Client: The target is a DUF2325 domain-containing protein from Bacillota: MSVVIIGGHERMERIYKDTGKKHGCKVKVFTKMQGNLMKRIGNPDYIVTFTDVVSHKLLDMTMKISRKKNIPNLRCHNSSLQALENALMEVKSNAKVNSLKKNQI

The starting antibody Fv, numbered sequentially along each chain, is: VH: EVQLVESGGGLVQPGGSLRLSCAASGYTFSDYKMNWVRQAPGKGLEWVGMIKPKDDETRYNQKFKDRFTISVDKSKNTLYLQMNSLRAEDTAVYYCARNKDDDPQDHFAYWGQGTLVTVSS VL: DIQMTQSPSSLSASVGDRVTITCRASKTVDVLLAWYQQKPGKAPKLLIYSASNLQSGVPSRFSGSGSGTDFTLTISSLQPEDFATYYCQQLWSDPLTFGQGTKVEIK

Consultant: All structures and binding effects discussed here are computed predictions, not measurements.

Client: The first candidate is VL L91I. The leucine's backbone hydrogen-bonds to target R11. What happens with isoleucine?

Consultant: Predicted affinity is about the same, so the starting sequence remains the working design. I91 only grazes R11, and the hydrogen bond is gone, which suggests that this bond contributes little by itself.

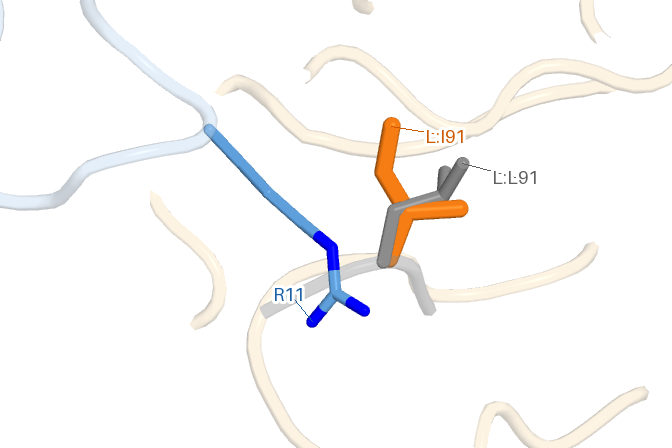
VL L91I beside target R11, with the old side chain in gray, the new one in orange and target residues in blue. These views use one predicted model apiece and draw its polar contacts as dashes; some don't hold up in repeat predictions, and the text doesn't count them.

Client: What about VL D30E/L32A? D30 rests against target M12 and S80 and hydrogen-bonds to the backbone of L81, while L32 lies against target H9, R11 and M12.

Consultant: It comes out far behind in the prediction and is dropped. No reliable binding arrangement emerges, so there are no new contacts to read. Lengthening the acid could displace its hydrogen bond, and shrinking the leucine could leave a gap, but this pair cannot separate those effects.

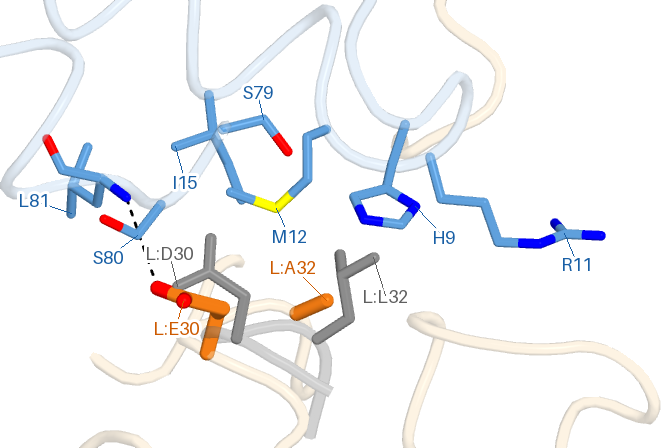
VL D30E/L32A among target residues including H9, R11, M12, S80 and L81.

Client: In CDR-H3, VH D103 packs against target R14 and forms a salt bridge with it. How does D103E fare?

Consultant: It is predicted to be harmless but no help, and is not kept. E103 still lies against R14, but its salt bridge moves to target K17, and it approaches the negatively charged target E13. The new attraction may roughly offset the lost bridge and added repulsion.

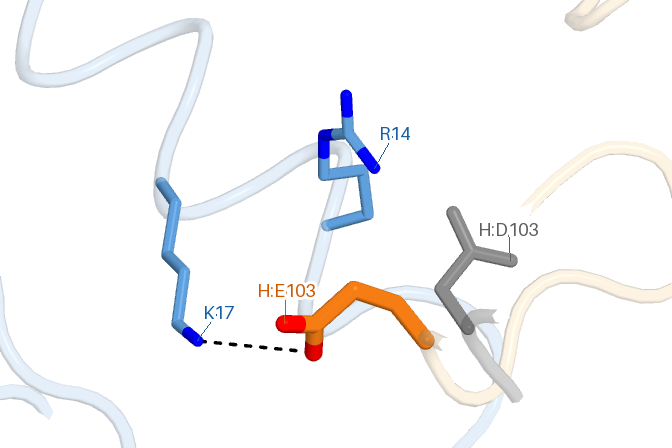
VH D103E with target R14 and K17.

Client: And VL V31L/L96D? V31 nestles against target M12, I15 and L81, whereas L96 only brushes target R11.

Consultant: Predicted affinity is much lower, and the working design stands. The complex cannot be modelled with confidence. Leucine may crowd the hydrophobic patch that valine fits, or aspartate may put a charge somewhere poorly exposed to water. Either or both could be responsible.

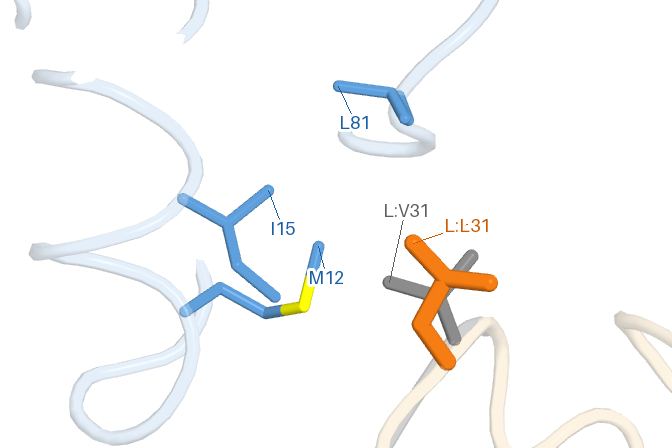
VL V31L with target M12, I15 and L81.

Client: VL L32F/L96R replaces the leucine against target H9, R11 and M12, and the one at the edge of R11. What is the result?

Consultant: This pair is predicted to be very harmful and is set aside, with no dependable placement on the target. A phenyl ring might be too bulky at position 32, and an arginine at 96 might repel R11, though neither is tested alone.

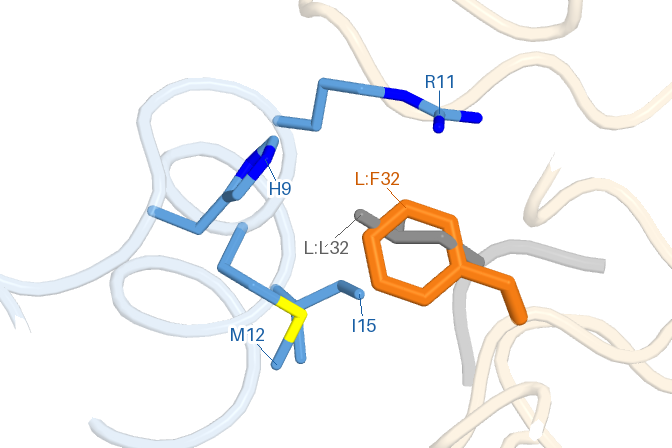
VL L32F with target H9, R11, M12 and I15.

Client: Suppose we combine VH D103N/VL L91Q, changing the acid paired with target R14 and the residue whose backbone bonds to target R11.

Consultant: The candidate comes out level in the prediction, so nothing is carried forward. N103 loses the salt bridge but still leans on R14, and Q91 retains the backbone bond. The charge at VH 103 therefore seems dispensable, and VL 91 may tolerate different side chains because it reaches the target through its main chain.

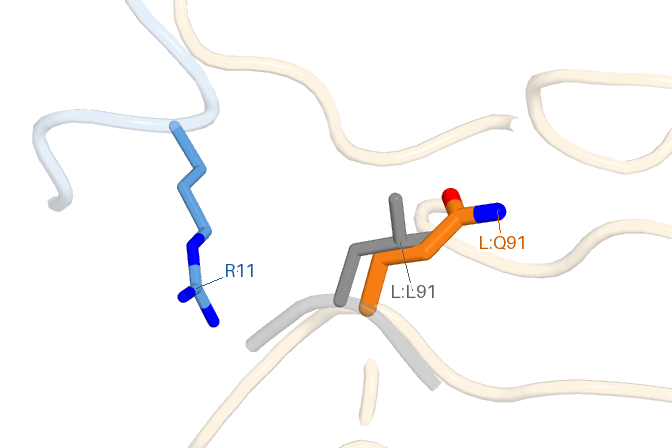
VL L91Q next to target R11.

Client: How about VH D103A/VL S50N? D103 has its packing and salt bridge with target R14, and S50, in CDR-L2, scarcely reaches target I15.

Consultant: Predicted affinity is much higher, and this becomes the working design. A103 still packs against R14, N50 now sits against I15, and VH Q105 gains contact with target R11. The longer asparagine may fill space beside I15, while alanine may let CDR-H3 settle differently. Because they arrive together, neither mutation can take the credit alone.

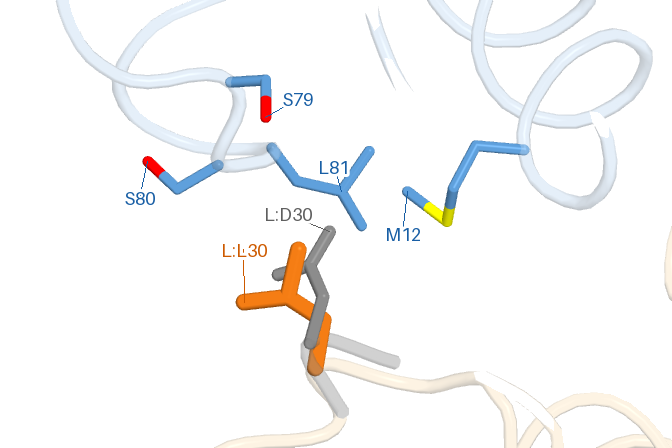
VH D103A next to target R14.

Client: Hold that result a moment, and consider two candidates made from the starting sequence.

Consultant: Those belong before it, so here is the order restored, beginning again from the starting sequence as the working design.

Client: VL D30L/S93Y changes the aspartate that meets target M12, S80 and the L81 backbone, and a serine that skims target R11. What does it do?

Consultant: It falls far behind the starting design in the prediction and is discarded, with no trustworthy complex to inspect. Leucine cannot make the aspartate's side-chain hydrogen bond, a plausible cost, although the large tyrosine could also interfere.

Client: And VL D30W/W92Q? Alongside that same aspartate, it changes W92, which lies against target H9 and bonds to it through its own backbone.

Consultant: Predicted affinity is far lower than for the starting design, so it is not kept. The binding arrangement is uncertain. Tryptophan may be too large at position 30, and glutamine gives up a broad aromatic surface against H9.

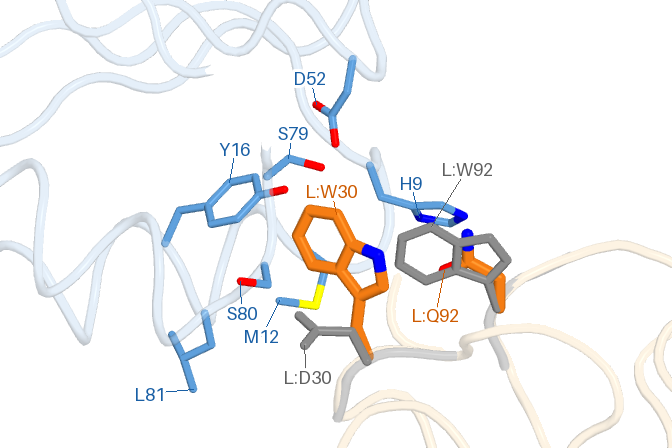
VL D30W/W92Q laid onto the earlier design's pose, with target residues including H9, M12, S80 and L81.

Client: So where does VH D103A/VL S50N, which follows those two, leave us?

Consultant: With its much higher predicted affinity, it is the working design, and both mutations are carried forward.

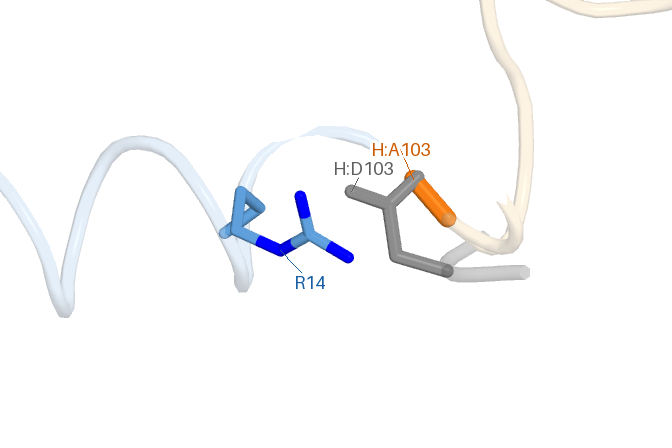
VH D103A with target R14.

Client: On that background, what does VL L32A do alone? The leucine now contacts target R11 and M12.

Consultant: It is predicted to be very harmful and is rejected. No convincing complex forms in the model. Here the loss belongs to one mutation, and the likely reason is that a methyl group cannot cover the surface leucine covers along R11 and M12.

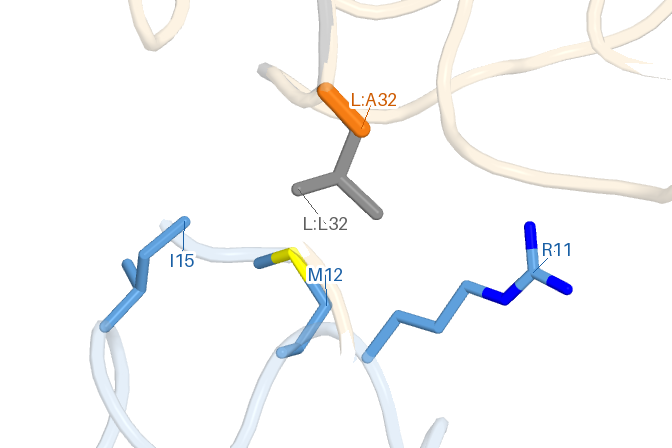
VL L32A laid onto the earlier design's pose, with target R11, M12 and I15.

Client: And VL D30E alone? D30 still touches target M12 and S80 and bonds to the L81 backbone.

Consultant: Predicted affinity is lower, so aspartate stays. E30 keeps the packing against M12 and S80 but loses the hydrogen bond. With the charge unchanged, the extra methylene probably carries the carboxylate out of position, since a backbone partner has little freedom to follow it.

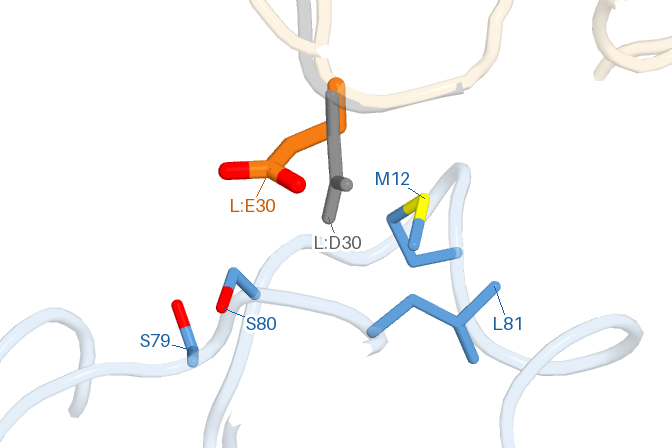
VL D30E with target M12, S79, S80 and L81.

Client: Next is VL L32I/D94E. L32 lies against target R11 and M12, and D94 forms a salt bridge with R11.

Consultant: The pair comes out far behind in the prediction and is not adopted. Its placement on the target is unreliable. Both mutations preserve chemical character, so geometry is the likelier problem: isoleucine branches closer to the backbone, and glutamate reaches farther.

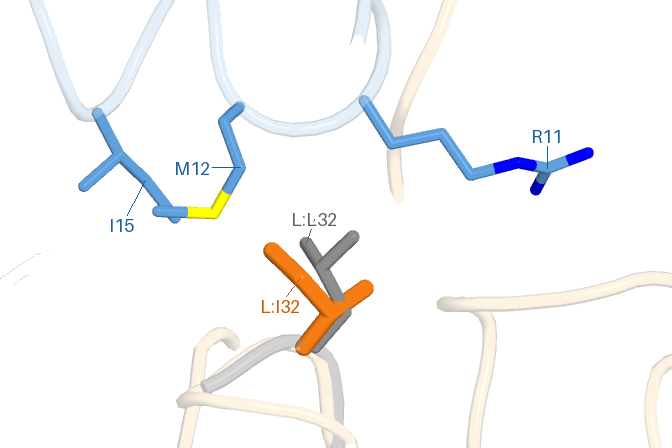
VL L32I with target R11, M12 and I15.

Client: What of VL L91P/S93E in CDR-L3? L91 has its backbone bond to target R11, and S93 makes only glancing contact with that arginine.

Consultant: It comes out ahead in the prediction and becomes the working design. P91 keeps the backbone bond, and E93 still hardly touches R11. In CDR-H3, VH P104 now packs against R11 in place of VH Q105. Proline may steady the loop, and glutamate may add longer-range attraction to the arginine, but the contacts do not show which matters.

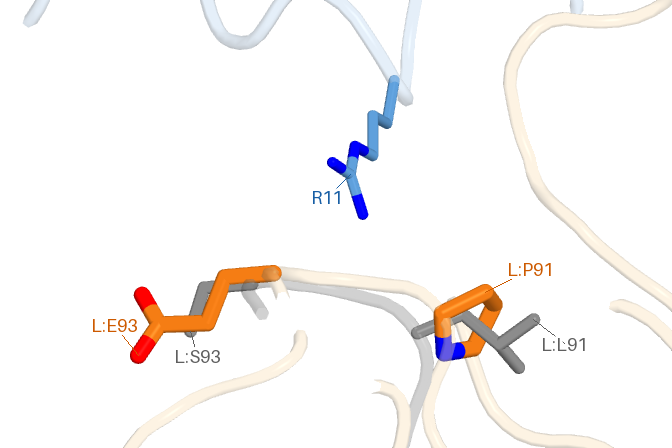
VL L91P/S93E beside target R11.

Client: VH Q105 now only grazes target R11, R14 and I15. What happens with Q105A?

Consultant: The mutation is predicted to be helpful and joins the working design. A105 retains just a faint contact with R11, so no new interaction explains the gain. Possibly it helps to remove a flexible polar side chain that sits near the interface without a good partner.

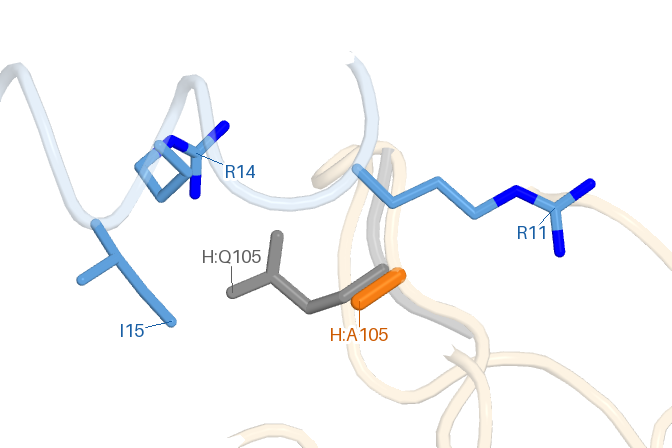
VH Q105A with target R11, R14 and I15.

Client: How does VL L32I do by itself, with the leucine still against target R11 and M12?

Consultant: Predicted affinity is much lower, and leucine is retained. I32 touches M12 but no longer packs against R11, and VL W92 loses its backbone bond to target H9. VH D106 gains a salt bridge with R11, which is not enough to compensate. The altered branching appears to disturb the neighboring contacts as well as its own.

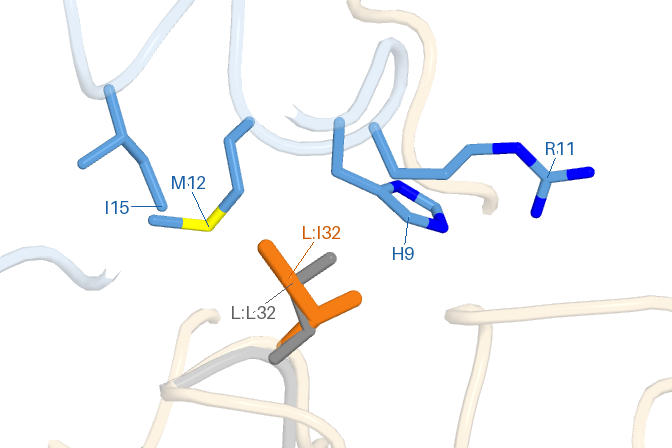
VL L32I with target H9, R11, M12 and I15.

Client: And VL D30L/N50R? D30 holds its contacts with target M12, S80 and L81, and N50 rests on target I15.

Consultant: It lands far behind in the prediction, leaving the working design unchanged. There is no reliable complex to examine. Leucine removes the hydrogen-bonding group at position 30, and arginine may be too long beside I15 or unwelcome near the target's arginines. Their shares are unknown.

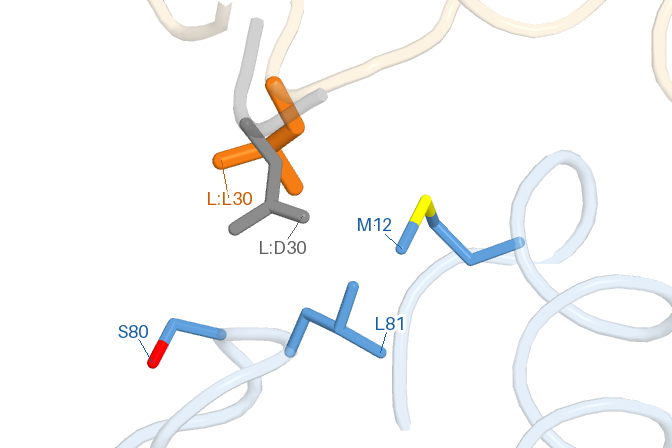
VL D30L with target M12, S80 and L81.

Client: Which design is best overall?

Consultant: It carries VH D103A/Q105A and VL S50N/L91P/S93E, with a confidently modelled interface and much higher predicted affinity than the start: VH: EVQLVESGGGLVQPGGSLRLSCAASGYTFSDYKMNWVRQAPGKGLEWVGMIKPKDDETRYNQKFKDRFTISVDKSKNTLYLQMNSLRAEDTAVYYCARNKDDAPADHFAYWGQGTLVTVSS VL: DIQMTQSPSSLSASVGDRVTITCRASKTVDVLLAWYQQKPGKAPKLLIYNASNLQSGVPSRFSGSGSGTDFTLTISSLQPEDFATYYCQQPWEDPLTFGQGTKVEIK

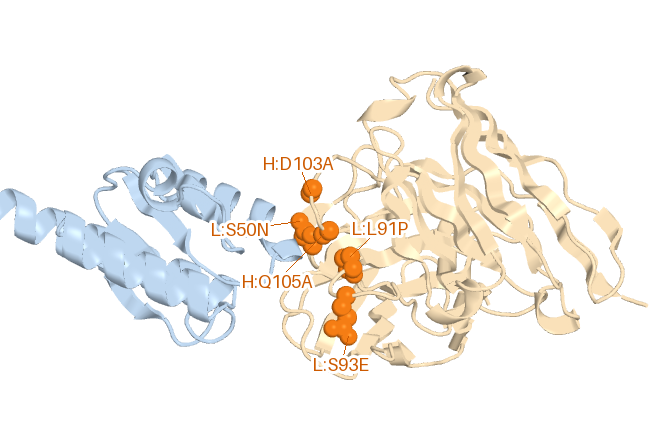
The whole final complex, with the target in pale blue, the binder in pale orange and side chains that differ from the start as orange spheres.

Client: What does this target want from a binder?

Consultant: The predictions favor a close fit of CDR-L1 around target M12. The clearest preferences are leucine at VL 32, covering target R11 and M12, and aspartate at VL 30, reaching the target L81 backbone. VL V31 supplies hydrophobic packing, VL W92 an aromatic surface against target H9 and M12, and VL D94 a salt bridge to R11, though these three are only mutated in pairs. VH D101 and D102 pair with target R14 in the best model and remain untested.

Around that core, the predictions favor alanine at VH 105, alanine at VH 103 together with asparagine at VL 50, and proline at VL 91 together with glutamate at VL 93. They argue against shrinking or rebranching VL 32 and against lengthening VL 30. Pairs that put a hydrophobic residue at VL 30 or a charge at VL 96 also fare poorly. At this site, predicted binding seems to depend more on exact side-chain shape than on keeping every salt bridge.